Designing a minibinder against dihydrodipicolinate reductase

A surface built from strands and loops poses a mixed chemical problem. On dihydrodipicolinate reductase from Roseobacteraceae, glycine, alanine and valine lie among charged side chains and exposed backbone, so a helical binder must cover nonpolar atoms without cutting polar ones off from their partners. Every structure and every effect on binding described here is computed, not measured.

Target sequence: MKSFVKLTAVTCVALGTAMAAEAKDIKKENQFLDAVAGKTLSGNEAILVISADGKLTGKLKDGRKVAGAWVWSKRFWCRNLVVGGKALPQDCQTVSLDGDQVTFIRNKGKGDSGGTYTITN

Starting binder, 69 residues: QTVVQMLEKKYGKNSPKMKKLERDILKEALLMIDDENFSEEEKERYKKEAKKLGMDEALAFQDRIYNLQ

The two are predicted to dock like this:
Amino acid sequence: MKSFVKLTAVTCVALGTAMAAEAKDIKKENQFLDAVAGKTLSGNEAILVISADGKLTGKLKDGRKVAGAWVWSKRFWCRNLVVGGKALPQDCQTVSLDGDQVTFIRNKGKGDSGGTYTITN
Amino acid sequence: QTVVQMLEKKYGKNSPKMKKLERDILKEALLMIDDENFSEEEKERYKKEAKKLGMDEALAFQDRIYNLQ
Repeated sequence: MKSFVKLTAVTCVALGTAMAAEAKDIKKENQFLDAVAGKTLSGNEAILVISADGKLTGKLKDGRKVAGAWVWSKRFWCRNLVVGGKALPQDCQTVSLDGDQVTFIRNKGKGDSGGTYTITN
Repeated sequence: QTVVQMLEKKYGKNSPKMKKLERDILKEALLMIDDENFSEEEKERYKKEAKKLGMDEALAFQDRIYNLQ
């Protein structure tokens, strides 16, 4: 007695809809904290840690250290930094997320890139 | 309005949290900025200001956070 096994392979080709991931503007402090606070931000030029209490620390690729303060104001990430012993002008920046990458844009989003960083634990 | 002024509004100017934050930032900044970016006159003025605050570390925090260069 031959058993017929009709294997109708419905190949569910899970066409992963390759939706282009859109960068998300971060306009609220709690969204920013959830994404980056206390984590390591690794970029081409620097590694940063943005602490929830308003401290910013880091190190440039050339070994110079970064220290400073930040605060969320309205929709902006605002910071004052010392880099290798030189104080930088205060600046407020827009923040966007794209997956595990965070991007800062200087001068309230109207300036040059303030850096793109990969967020790691 | 400066970052430090905004933080003082958030935490309270003389609060324990604000004082700790300033000390922590100053400690990090002092590790990198020992004497190279300030004139001798500026260093002396800033040392006097830090002594008034009772915190030798406050010198760099006030100057660099407020951009007093």

Each candidate is made from the current lead and compared with it, beginning with the starting binder.

1. Q: What does T2V+L7S do, in the binder's opening loop and first helix? A: It is predicted to impair binding severely. In the current lead, Leu7 rests against target Val71, and Thr2 grazes target Gln90. The candidate cannot be placed reliably, so its contacts are unknown. Replacing a nonpolar leucine with a small, polar serine is a plausible cause, though neither swap is tested alone.

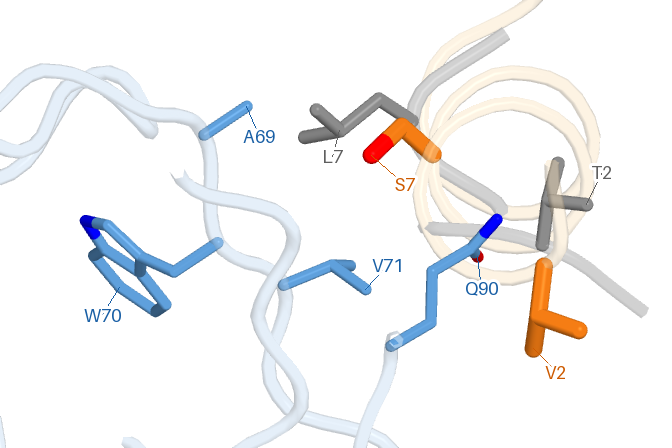
T2V+L7S with target Ala69, Trp70, Val71 and Gln90, showing old side chains in gray, new ones in orange and target residues in blue. The close-ups each come from a single predicted structure, whose polar contacts are dashed; some don't hold up in repeat predictions, and the text doesn't count them.

2. Q: How does I33V+I65Q, in helices 2 and 4, fare? A: Predicted binding is about the same. Neither binder position keeps a consistent contact with the target before or after, which probably explains the tolerance. The current lead stays.

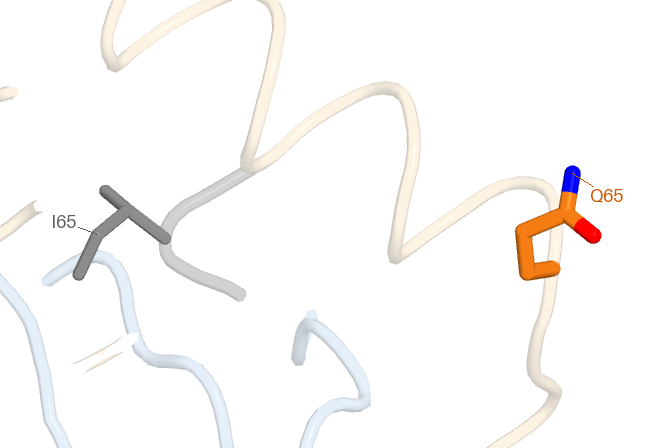
I65Q, with the old binder overlaid on the new pose.

3. Q: What about I33H, in helix 2? A: No real change in binding is expected. Histidine, like isoleucine, finds no lasting partner on the target. Binder Asp63 gains a contact with target Gly85, without evident benefit, and the swap is not kept.

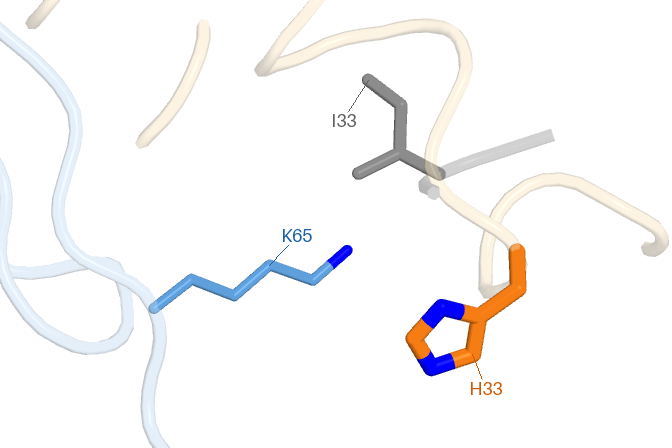
I33H and target Lys65, with the old binder overlaid on the new pose.

4. Q: Does I33V+R64G alter binding? A: The candidate is predicted to bind about as well as the current lead, which remains in place. Both binder positions stay out of regular contact, so even removing the charged arginine from helix 4 seems to cost the interface little.

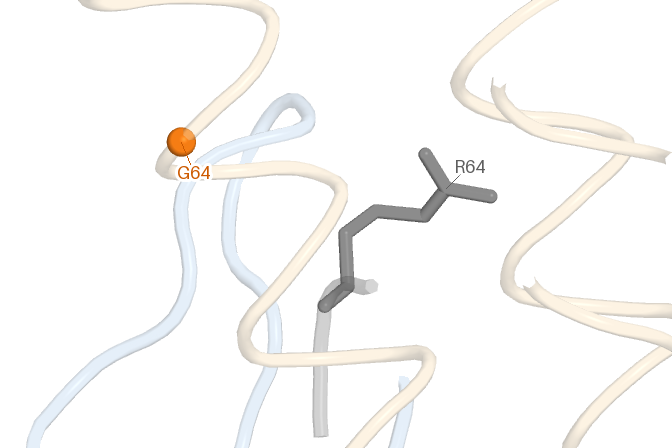
R64G, with the old binder superimposed on the new pose.

5. Q: What follows from I25F+Q62L, in helices 2 and 4? A: This candidate is expected to be a much stronger binder and becomes the current lead. Ile25 lies against target Lys55 and Gly68, whereas Phe25 covers target Ala67 and Gly68. Leu62 reaches target Val82, where Gln62 has no stable contact. Binder Asp24 also gains a salt bridge to target Lys55. A flat ring plausibly suits the small strand residues, and leucine suits valine, but the credit cannot be divided between the swaps.

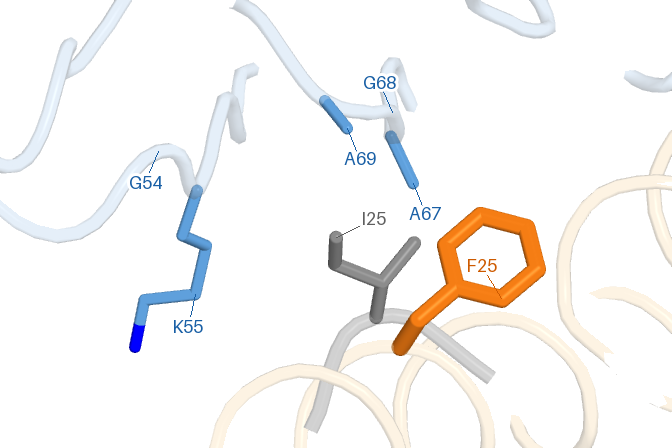
I25F with target Gly54, Lys55, Ala67, Gly68 and Ala69.

6. Q: What is the effect of M32Y, in helix 2? A: Predicted binding holds level, and the swap is left behind. Tyrosine keeps methionine's contacts with target Lys65 and Val82, adds target Gly85, and hydrogen-bonds to the target backbone at Lys65, Val66, Ala67 and Val82. However, binder Glu28 leaves target Thr57, and binder Asp63 loses its hydrogen bond to target Ala87. Gains and losses may cancel, especially as new hydrogen bonds replace those made with water.

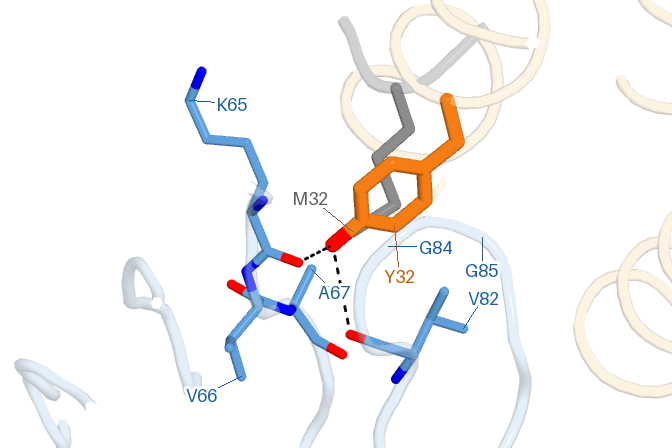
M32Y with target Lys65, Val66, Ala67, Val82, Gly84 and Gly85.

7. Q: How does L62V, in helix 4, compare? A: The candidate is predicted to bind more weakly. Leu62 meets target Val82, while the shorter valine meets target Gly85 instead, and binder Leu59 loses target Asn80. Nonpolar character alone seems insufficient here. Reach may matter, as may valine's lower preference for helices.

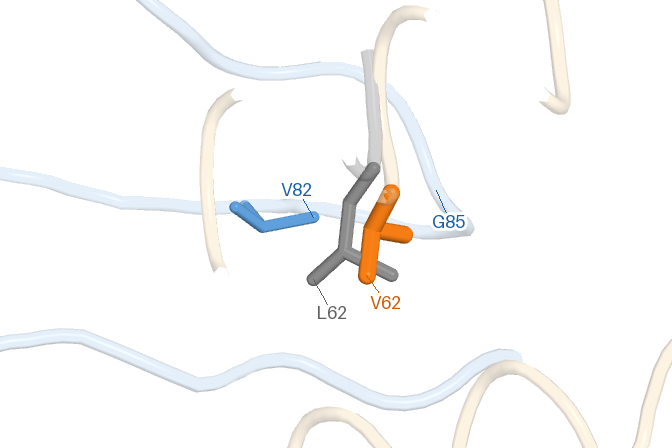
L62V beside target Val82 and Gly85.

8. Q: What does L59M do, also in helix 4? A: It is predicted to improve binding greatly and is carried forward. Leu59 contacts target Asn80 and Leu81, whereas Met59 spans target Gly68, Asn80 and Val82. The flexible, unbranched chain may fit better across these strands. Binder Leu62 shifts from target Val82 to Gly85, binder Asp63 forms a backbone hydrogen bond with that glycine, and binder Lys20 gains a salt bridge to target Asp53.

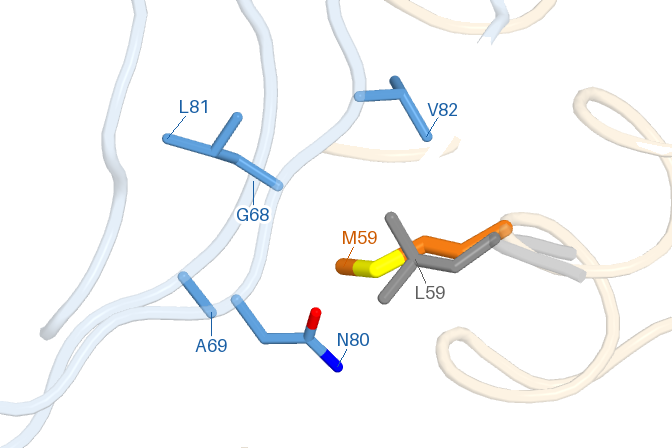
L59M with target Gly68, Ala69, Asn80, Leu81 and Val82.

9. Q: And E28L+L31Q, both in helix 2? A: Binding is expected to stay much the same, so the current lead stands. Leu28 keeps glutamate's contact with target Ala67 but not Thr57. Gln31 settles against target Lys65, which Leu31 only brushes. A negative charge at binder position 28 appears dispensable, at least in this pairing.

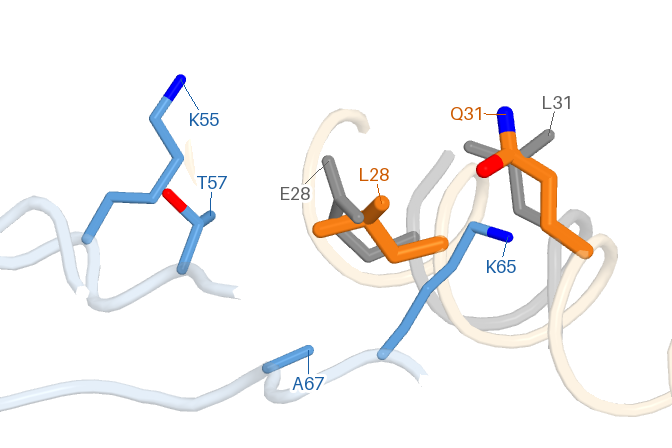
E28L+L31Q with target Lys55, Thr57, Lys65 and Ala67.

10. Q: What comes of T2S+M32D? A: The candidate is expected to be a far weaker binder. Binder position 2 only skims target Gln90 either way. Met32 covers target Lys65, Val66, Ala67 and Val82. Of these, Asp32 retains only Lys65, hydrogen-bonding to its backbone, and it adds target Gly84. A short, charged side chain beside a nonpolar patch is the likelier problem, although the swap is not isolated.

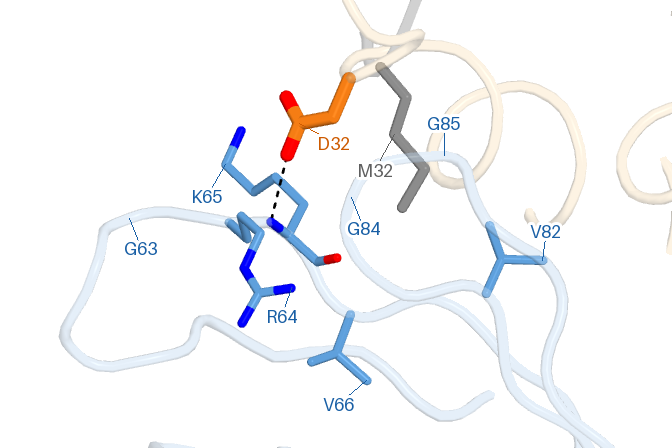
M32D with target Arg64, Lys65, Val66, Val82 and Gly84.

11. Q: How does L7A+F25R, in helices 1 and 2, turn out? A: It is predicted to impair binding heavily. In the current lead, Leu7 contacts target Val71, and Phe25 covers target Ala67, Gly68 and Val82. No dependable bound structure emerges for the candidate. Shortening one nonpolar side chain and putting a charge in place of another could each contribute.

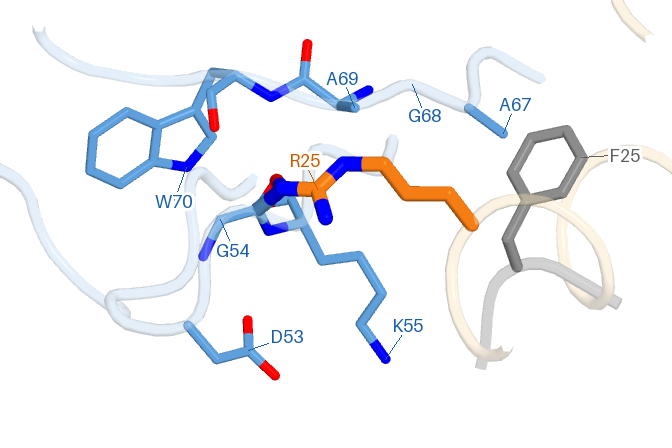
F25R with target Asp53, Lys55, Ala67, Gly68 and Trp70.

12. Q: What happens with E28P, within helix 2? A: The candidate is predicted to bind much more weakly. Glu28 touches target Thr57 and Ala67, while proline holds neither. Binder Met59 also loses target Gly68, and binder Leu62 loses target Gly85. Because leucine is tolerated here in candidate 9, lost charge is an unlikely explanation. Proline lacks a backbone hydrogen-bond donor and probably distorts the helix.

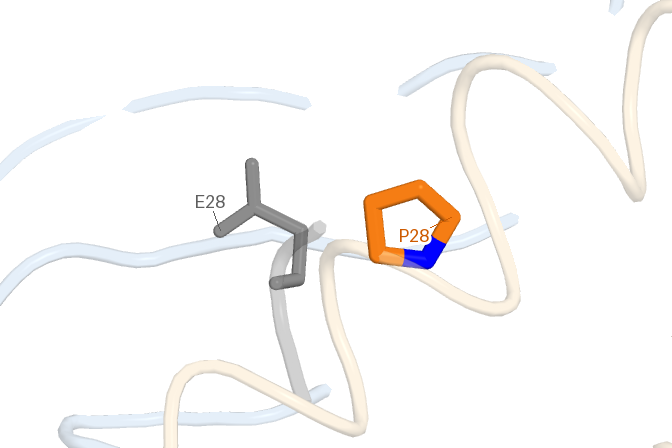
E28P, with the old binder overlaid on the new pose.

13. Q: What does K10Q do in helix 1? A: It leaves predicted binding essentially unchanged and is not retained. Lys10 forms a salt bridge with target Glu29, whereas glutamine merely brushes target Val71 and Trp72. That bridge seems to contribute little, as is common for charge pairs exposed to water.

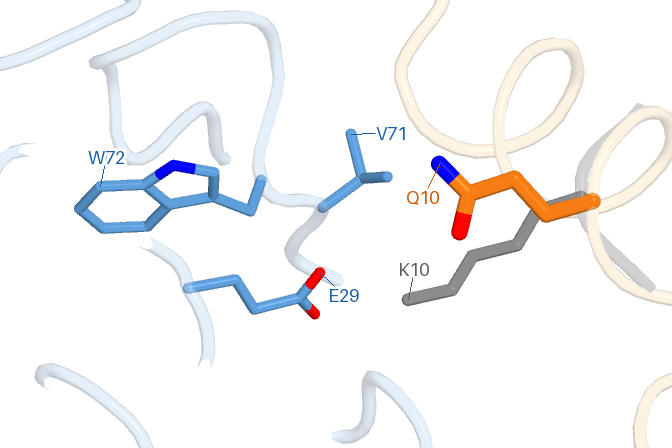
K10Q with target Glu29, Val71 and Trp72.

14. Q: What about the neighboring swap, Y11K? A: Similar binding is expected, and the current lead stays. Lysine preserves tyrosine's hydrogen bond to the backbone of target Asp53 but loses the packing against that residue. The ring appears optional, though new contacts between binder Lys10 and target Val71 and Trp72 may compensate.

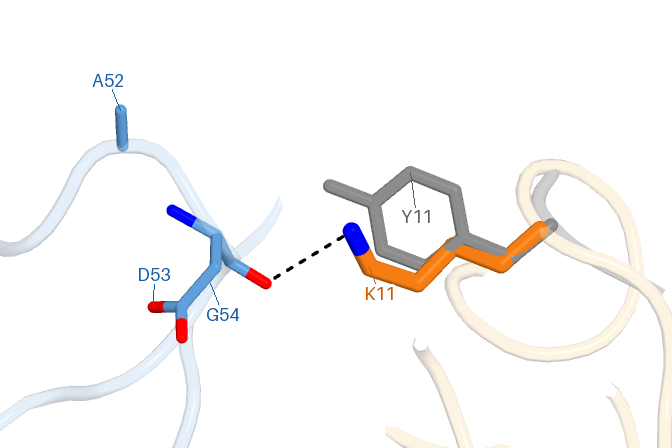
Y11K with target Ala52, Asp53 and Gly54.

15. Q: How does L21F, in helix 2, fare? A: It is predicted to impair binding. Both side chains contact target Gly54 and Lys55, but phenylalanine trades target Asp53 for Ala69. Binder Met55 gains target Gly68 and Ala69, while binder Lys20 loses its salt bridge and binder Leu62 leaves target Gly85. The bulkier ring may change how the helices sit.

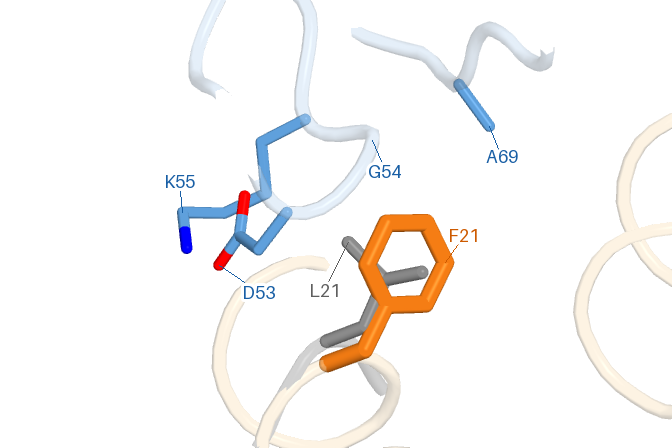
L21F with target Asp53, Gly54, Lys55 and Ala69.

16. Q: What results from K10E+E36M, in helix 1 and the loop after helix 2? A: The candidate is predicted to bind more tightly and becomes the current lead. Glu10 gives up lysine's salt bridge to target Glu29 and only grazes target Val71. Met36 lightly touches target Gly84 and Gly85, where Glu36 has no regular partner. Binder Met32 gains target Gly84, and binder Met55 gains target Gly68 and Ala69. Broader packing may help, but the contacts do not clearly explain the gain, and neither swap is isolated.

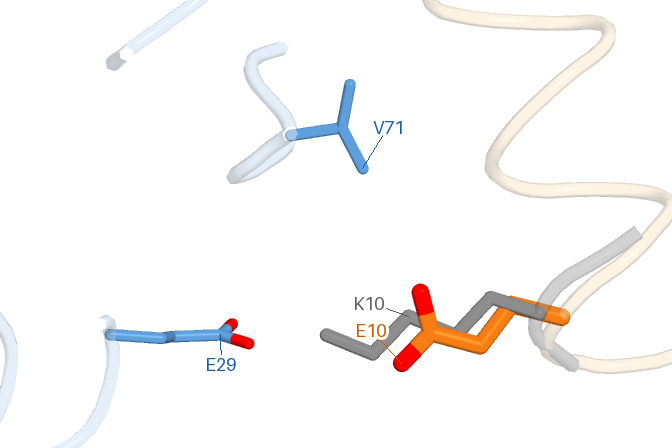
K10E with target Glu29 and Val71.

Candidate 16 is the best design overall. It carries K10E+I25F+E36M+L59M+Q62L and is expected to be a much stronger binder than the starting design, with a confidently modelled interface.

Final sequence: QTVVQMLEKEYGKNSPKMKKLERDFLKEALLMIDDMNFSEEEKERYKKEAKKLGMDEAMAFLDRIYNLQ

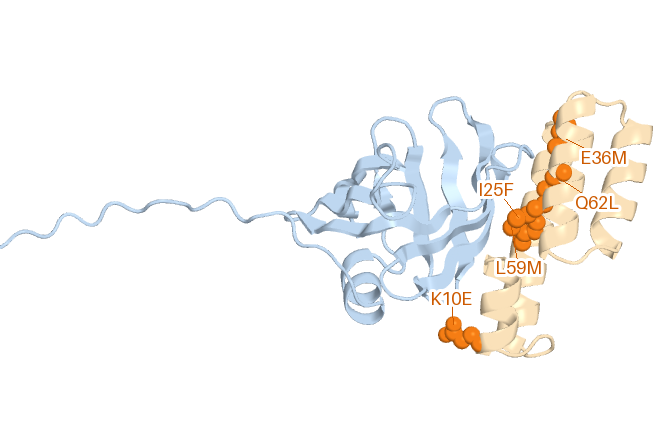
The final complex, with the target in pale blue, the binder in pale orange and side chains that differ from the start as orange spheres.

The predictions favor a binder that covers this target's strands with well-fitted nonpolar side chains. In helix 1, Val3 nestles among target residues including Trp70, Val71 and Cys78, although it is never varied, and Leu7 rests on target Val71. In helix 2, the favored choices are phenylalanine at 25, over target Ala67 and Gly68, and a large uncharged residue at 32, methionine or tyrosine, against target Lys65 and Val82. In helix 4, they are flexible methionine at 59, the clearest single-swap gain, and leucine at 62, beside target Val82 and Gly85. Glu10 and Met36 are favored as a pair, while binder positions 11, 33, 64 and 65 tolerate the swaps tried.

The predictions argue against proline at binder position 28, phenylalanine at 21 and valine at 62. Less certainly, because the swaps come in pairs, they also disfavor small residues at 7 and charges at 25 or 32. Extra hydrogen bonds or salt bridges alone do not ensure tighter predicted binding.